# A Helical Minibinder on the Strands and Loops of a Secretion Chaperone

Consider a histidine on a strand, just ahead of a proline-glutamine-threonine loop, with a ring that offers both a packing surface and hydrogen bonds. It belongs to our target, a type III secretion system chaperone from Myxococcota.

The target sequence: MEEVVDHQARVAQFLEQFGRERNLSLPTLSAEGVGSIQRGSAVVSIHVLADRGVLLLLSRLAAAPQLDAAKATRLLTASFIETGDAAFALHPQTGDLYLRILRGLEGLDYAEFEDIVHSIAKTADAWDDKLKLELGDPAEPK

Our starting binder, 63 residues long: SVTLEEFYDAMIRLFGPPDPAEFRRMAERVVRDARGGNDSNLVDRDEYERVLLTIAVRYYYGQ

Structure prediction before any mutation:
């Protein structure tokens, strides 16, 4: 017999625990499974896609940076090993530069949730300065 | 800032969905969800950015 797991409720509990352990008053997940966490200079957007069985984390690094082929290749190459659990991605409509992490919801526990939130935020902070050096001065994220 | 009608029109142009009415209904759900009961007819830049991201996620993962 397969037990029905409410993934959105579990991630909501993880988000509440994350905030409680850090003395942060974080917004709850919305009814559609959307949330956010601010860590240092990074804002991590959280999307629970229960119908697809996945959790998606996104952190915006730059607004529509100007990328030639060499810069785009650099970002793709960096995603091989220099971005930890995350990879670079472009918003398909705007060209905004993000870091993204995708995980399966089944079996996800708090320790892994905490780890990937920390990983994407730390990577975003590390790449903020590095992007200025390697890509020039793109429009700064808010 | 823009009005909600301007926002939805802009999203339809930006995404080019094959069924604009269906897309608009999804976009309206995203906006209502993000607002938690806020009745404003205006969308400021921070809200624009947040809901645009969510709309993109829902559009591509909902296909």
């Amino acid at each position: 017999m397969e037990e029905v797991v409410d993934h959105q409720a579990r991630v909501a509990q993880f988000l509440e625990q994350f905030g409680r352990e850090r003395n942060l008053s974080l917004p709850t997940l919305s009814a559609e499974g959307v949330g956010s966490i601010q860590r240092g200079s990074a804002v991590v957007s959280i999307h629970v896609l229960a119908d697809r069985g996945v959790l998606l984390l996104l952190s915006r690094l730059a607004a529509a940076p100007q990328l030639d082929a060499a810069k785009a290749t650099r970002l793709l190459t960096a995603s091989f090993i220099e971005t930890g659990d995350a990879a670079f991605a472009l918003h398909p409509q705007t060209g905004d530069l993000y870091l993204r992490i995708l995980r399966g919801l089944e079996g996800l526990d708090y320790a892994e949730f905490e780890d990937i939130v920390h990983s994407i935020a730390k990577t975003a902070d590390a790449w903020d300065d590095k992007l200025k050096l390697e890509l020039g001065d793109p429009a700064e994220p808010k | 800032s823009v009005t909600l009608e301007e926002f939805y029109d802009a999203m339809i142009r930006l995404f080019g969905p094959p069924d604009p009415a269906e897309f608009r209904r999804m976009a309206e759900r995203v906006v209502r969800d993000a607002r938690g009961g806020n009745d404003s007819n205006l969308v400021d830049r921070d809200e624009y950015e947040r809901v645009l991201l969510t709309i993109a996620v829902r559009y591509y993962y909902g296909q």

Every structure and binding effect we discuss is inferred by computation, not measured.

That histidine is the target's His91. The binder lays helix 3 across it and the neighbouring strands, while helix 1 meets the target's Gln93 loop and helix 2 its Ser30 loop. Each mutant is made from, and compared with, the best design so far, which we call the parent.

## The two loops

We begin with R29L, D33Y and R58K. The binder's Asp33 hydrogen-bonds to the target's Ser30 and the backbone of Ala31 and Glu32, while both arginines graze Glu32. The mutant ranks far lower, with no reliable placement on the target. Losing the aspartate's bonds is a plausible cause, but the swaps cannot be separated here.

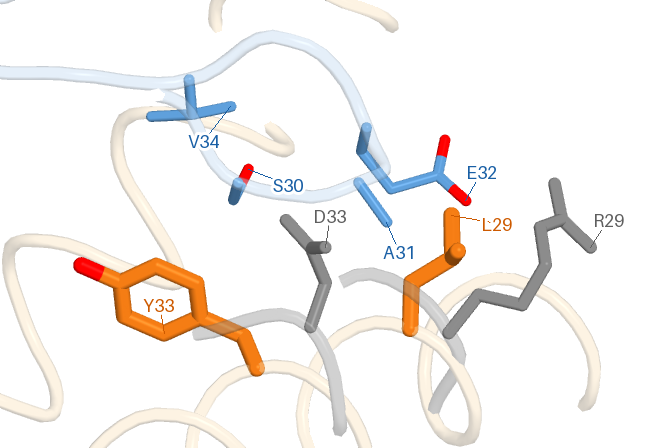
D33Y and R29L, laid onto the parent's pose near Ser30, Ala31 and Glu32, with old side chains gray, new ones orange and target residues blue. In every panel, a dashed line is a polar contact in that particular model; only those that persist from model to model count as bonds in the text.

Across the site, take F15M, L52I and Y60A. The binder's Phe15 rests on the target's Gln93, Leu52 on His91 and Thr94, and Tyr60 on Pro92 and Gln93, with a hydrogen bond to the latter. The modelled interface deteriorates sharply, and the binder's position becomes uncertain. Removing two aromatic rings may leave this loop poorly covered.

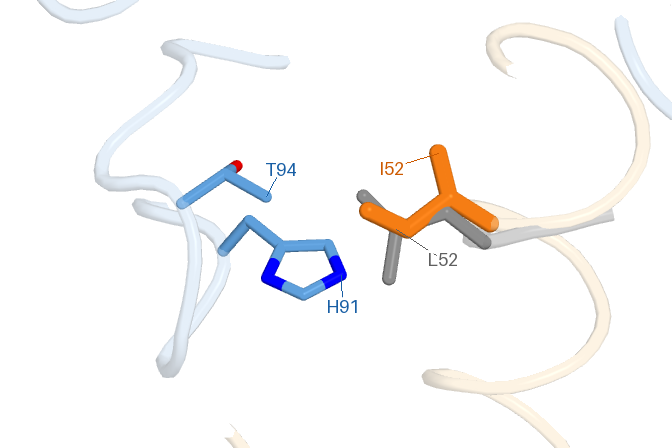
L52I beside the target's His91 and Thr94.

## The strands beneath helix 3

L53E replaces a binder leucine that lies against the target's Leu58 and Tyr98. This mutant ranks higher and becomes the parent. Glu53 keeps that packing and adds hydrogen bonds to the target's Ser45, His47 and Tyr98. Its methylene groups probably stand in for leucine, while its carboxylate satisfies polar groups that leucine cannot.

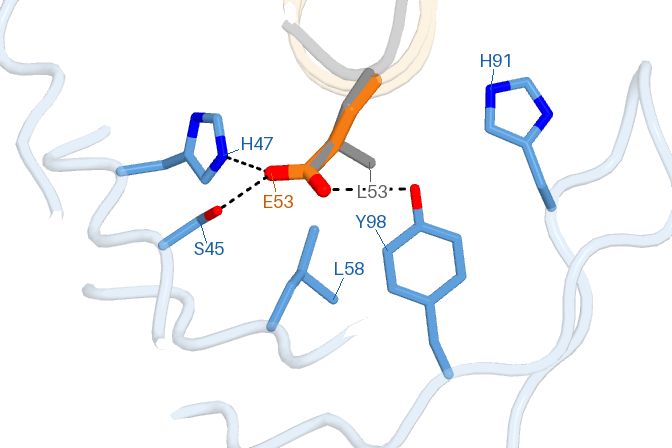
L53E among the target's Ser45, His47, Leu58 and Tyr98.

Next come V51L, L52N and Y61M. The binder's Val51 has no lasting contact, Leu52 touches the target's His91 and Thr94, and Tyr61 meets Leu49 and Arg52. The modelled interface improves, and we carry all three forward. Asn52 hydrogen-bonds to His91, Met61 preserves the tyrosine's contacts, and Leu51 stays uninvolved. The binder's Phe15 also reaches His91 now. Better engagement of that histidine may help, though no single swap can take the credit.

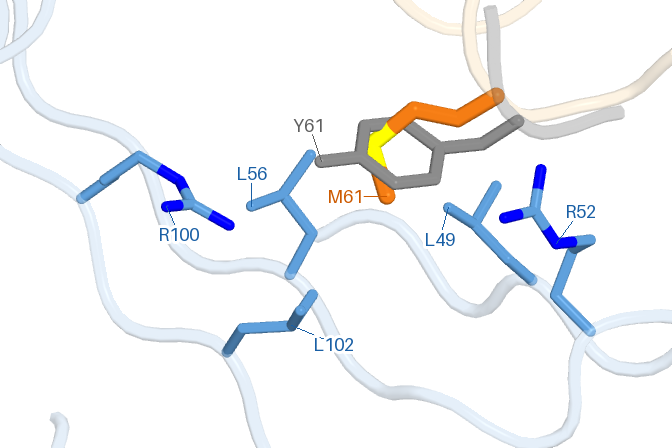
Y61M near the target's Leu49, Arg52 and Leu102.

Now consider D33E, E49D and E53P. The binder's Asp33 holds the target's Ser30 loop, Glu49 sits near the like-charged Asp96, and Glu53 bonds to the strands. This combination ranks far lower and yields no trustworthy complex. Proline could distort helix 3 as well as erase hydrogen bonds, but the other swaps may contribute.

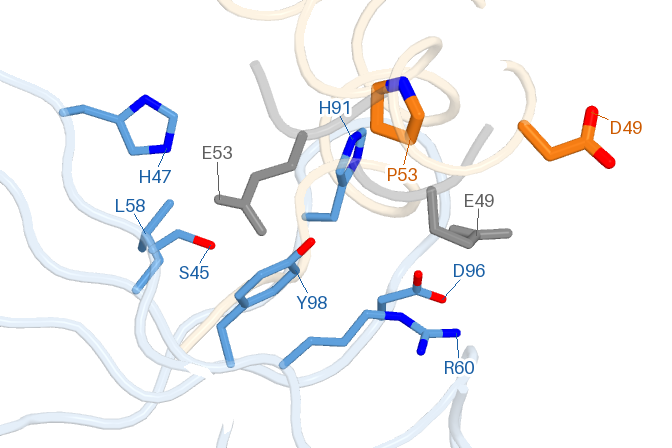
E53P and E49D, laid onto the parent's pose near the target's His47, Arg60, Asp96 and Tyr98.

R45Y changes a helix 3 arginine with no regular partner on the target. The ranking hardly moves, so we keep the parent. Tyr45 hydrogen-bonds to the target's Arg60, and the binder's Asn52 gains packing against His91. These contacts do not explain the lack of improvement.

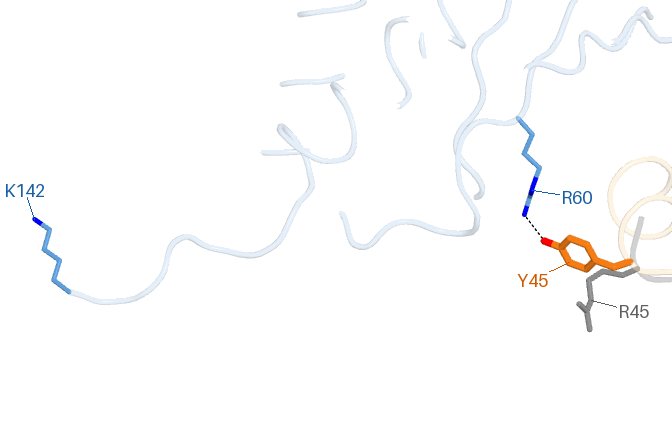
R45Y with the target's Arg60 and Lys142.

What about E53L, T54Y and R58Y? In the parent, Glu53 bonds to the strands, Thr54 touches the target's His47, and Arg58 bonds to the backbone of its Glu32. The modelled interface deteriorates severely. Leu53 retains only packing, Tyr54 lies against the target's Val34 and His47, and Tyr58 merely brushes Glu32. Added bulk apparently fails to repay the lost hydrogen bonds.

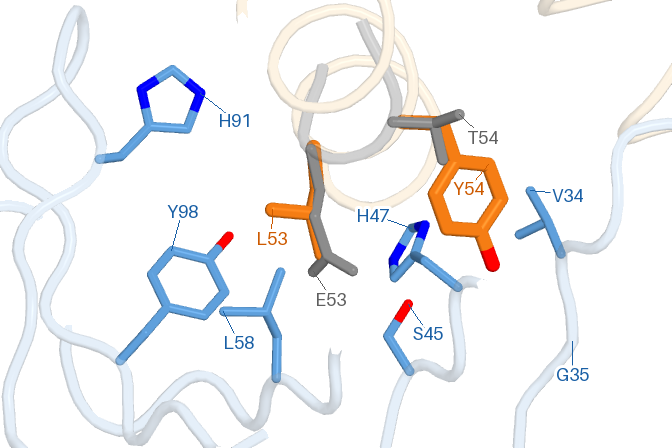
E53L and T54Y near the target's Val34, His47, Leu58 and Tyr98.

E53D takes one methylene from the binder side chain that bonds to the target's Ser45, His47 and Tyr98. It ranks far lower, and no dependable binding arrangement emerges. Since the charge is unchanged, reach probably matters, and aspartate's weaker preference for helices may add to the cost.

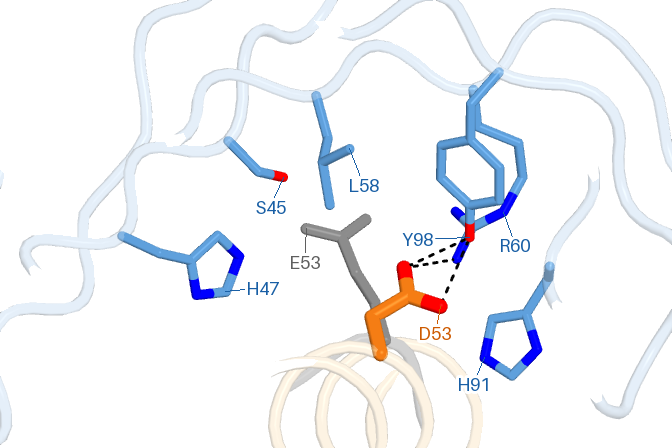
E53D with the target's Ser45, His47 and Tyr98.

Near the end of helix 3, M61F replaces a methionine that touches the target's Leu49 and makes a backbone hydrogen bond with its Arg52. The mutant ranks about level, and Met61 stays. Phenylalanine keeps both contacts, as tyrosine did, suggesting that several large hydrophobic side chains can serve here.

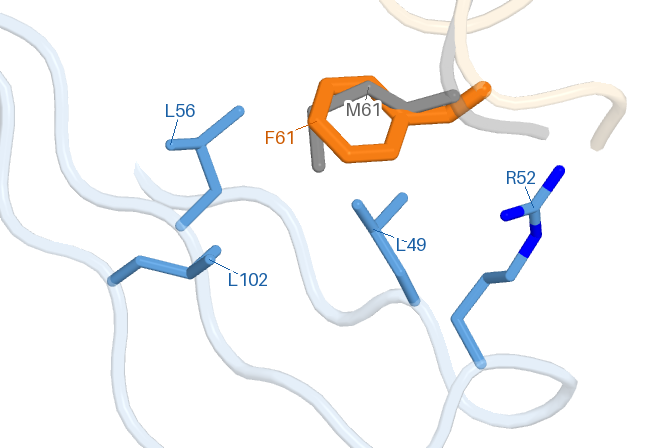
M61F beside the target's Leu49 and Arg52.

Then we have E53L alone, exchanging the glutamate bonded to the target's Ser45, His47 and Tyr98 for the original leucine. The modelled interface deteriorates. Packing against the target's Leu58 and Tyr98 survives, and the binder's Glu49 picks up a bond to Tyr98, but that seems an incomplete substitute for the network around Glu53.

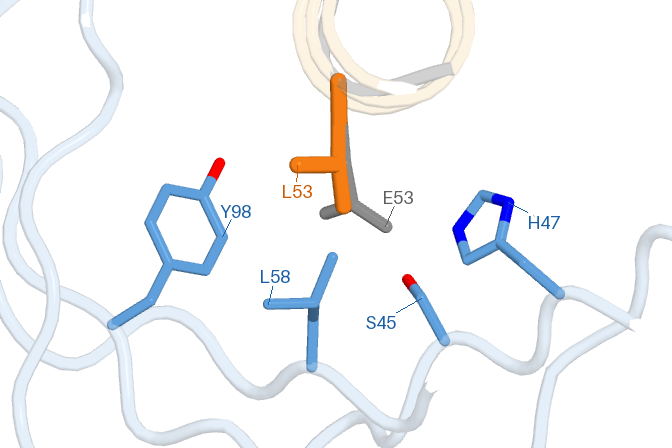
E53L among the target's Ser45, His47, Leu58 and Tyr98.

## Where strands meet loops

On helix 1, L14I alters a leucine lying against the target's Gln93 and Thr94. This one ranks lower. Ile14 keeps Gln93 but loses Thr94, while the binder's Arg45 gains contact with the target's Lys142. Branching nearer the backbone may fit the loop less well.

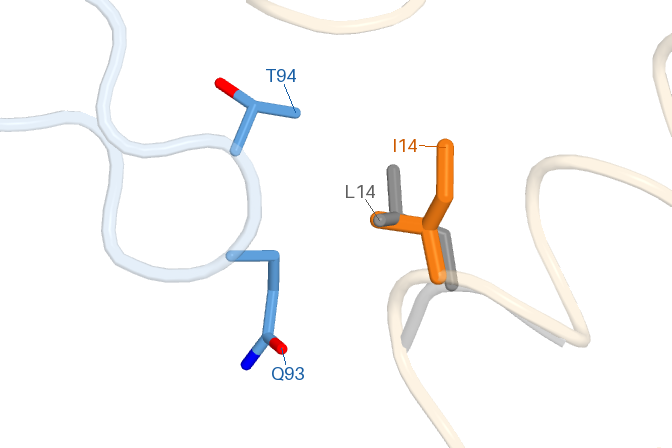
L14I against the target's Gln93 and Thr94.

N52T changes the binder asparagine that hydrogen-bonds to the target's His91. The result is essentially a tie, and the parent stands. Thr52 has a backbone hydrogen bond with His91. The binder's Phe15 leaves that histidine, and its Glu49 is no longer close to the target's Asp96, so a loss and a gain may cancel.

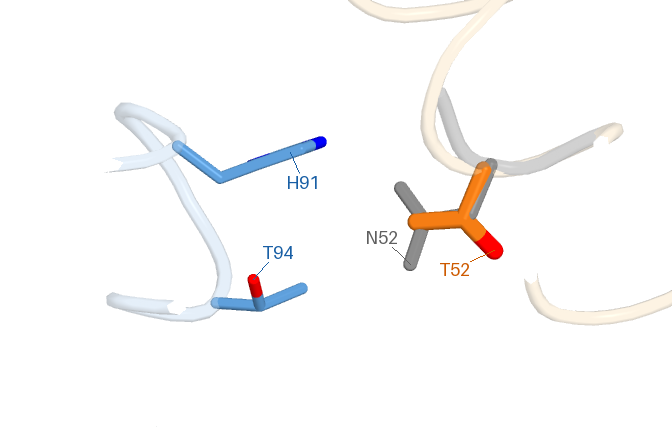
N52T near the target's His91 and Thr94.

Over on helix 2, D33L replaces the aspartate bonded to the target's Ser30 and the backbone of Ala31 and Glu32. The modelled interface deteriorates greatly. Leucine touches Ala31 and Glu32 but makes none of those bonds, which probably explains the drop, despite a new salt bridge from the binder's Arg58 to Glu32.

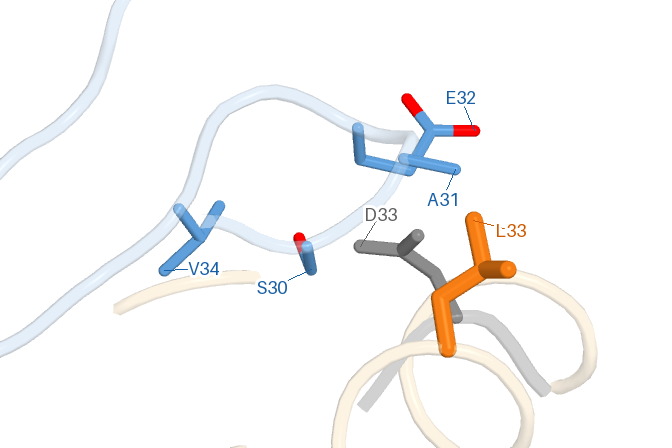
D33L at the target's Ser30, Ala31 and Glu32.

Now combine L14I, E53Q and Y60F. The binder's Leu14 touches the target's Gln93 and Thr94, Glu53 bonds to the strands, and Tyr60 rests on Pro92 while bonding to Gln93. The mutant falls far below the parent and cannot be placed with confidence. Ile14 has already ranked lower alone, and losing a charge and a hydroxyl may compound that.

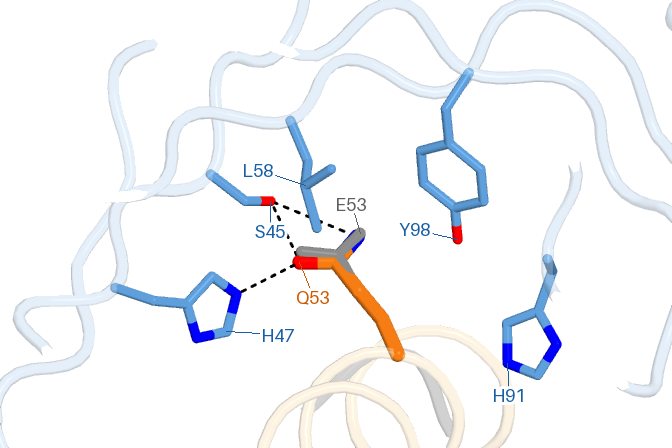
E53Q with the target's Ser45, His47 and Tyr98.

A56Y puts a ring where a helix 3 alanine meets the target's His91. It ranks lower. Tyr56 spreads over the target's His91, Pro92 and Gln93, but the binder's Tyr60 loses Pro92 and Gln93, and its Phe15 loses His91. Although new hydrogen bonds form elsewhere, the large ring seems to displace useful neighbours.

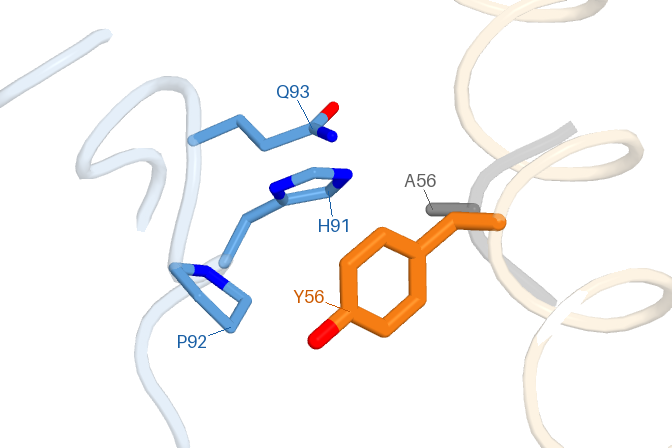
A56Y beside the target's His91, Pro92 and Gln93.

We return to the binder aspartate that bonds to the target's Ser30 loop, this time with D33Y alone. The modelled interface deteriorates. Tyrosine lies against the target's Ala31 and Glu32 without the hydrogen bonds. New contacts from the binder's Arg45 and Arg58, to the target's Glu140 and Glu32 respectively, may cushion the loss.

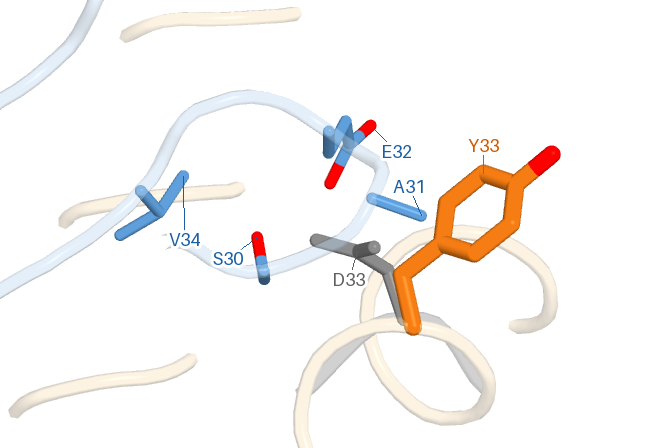
D33Y at the target's Ser30, Ala31 and Glu32.

F15Y adds a hydroxyl to the helix 1 ring that rests on the target's His91 and Gln93. The modelled interface improves, and this becomes the parent. Tyr15 still touches Gln93 and now hydrogen-bonds to His91. The binder's Asn52 adds a backbone bond with that histidine, and its Ala56 reaches the target's Pro92. The hydroxyl likely supplies a polar partner without crowding the site.

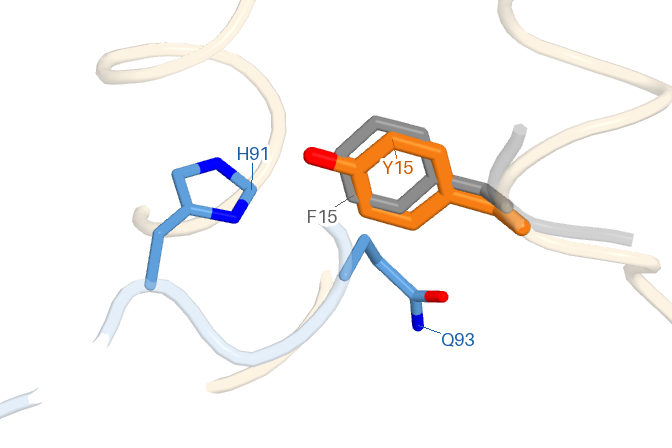
F15Y with the target's His91 and Gln93.

D33R reverses the charge of the binder aspartate bonded to the target's Ser30 loop, beside the acidic Glu32. The mutant ranks far lower. The binder's Arg33 and Arg58 both form salt bridges to Glu32, yet the aspartate's hydrogen bonds vanish, and its neighbour on helix 3, Val57, loses the target's His47. Accepting hydrogen bonds from this loop appears to matter more than complementing its charge.

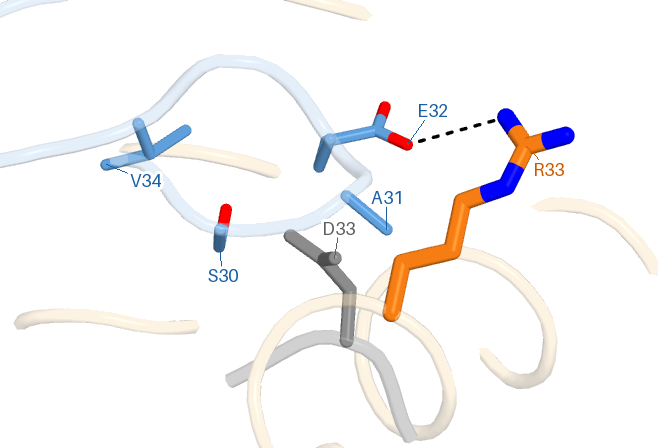
D33R at the target's Ser30, Ala31 and Glu32.

## The whole interface

Our best design carries F15Y, V51L, L52N, L53E and Y61M. It ranks far higher than the start, and its interface is predicted with confidence.

Its sequence: SVTLEEFYDAMIRLYGPPDPAEFRRMAERVVRDARGGNDSNLVDRDEYERLNETIAVRYYMGQ

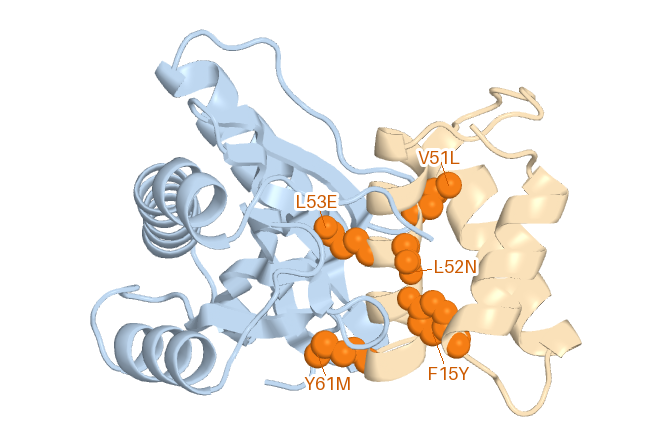
The final complex, with the target pale blue, the binder pale orange and side chains that differ from the start as orange spheres.

So what does this target want? The predictions favor two precisely placed carboxylates on the binder. Aspartate at 33 accepts hydrogen bonds from the target's Ser30 loop, and glutamate at 53 reaches its Ser45, His47 and Tyr98 while lying against Leu58.

Around the target's His91 and the following loop, they favor a binder with leucine at 14, tyrosine at 15, a small residue such as alanine at 56, and asparagine or threonine at 52. The binder's Tyr60 engages that loop and its Val57 covers the target's Leu49 and Leu56, though neither is tested alone. At binder position 61, methionine and phenylalanine serve about equally.

The predictions argue against hydrophobic or positive side chains at 33, a shorter acid or leucine at 53, isoleucine at 14, and a bulky ring at 56. On this surface, new contacts are not expected to strengthen binding when they cost the hydrogen bonds already in place.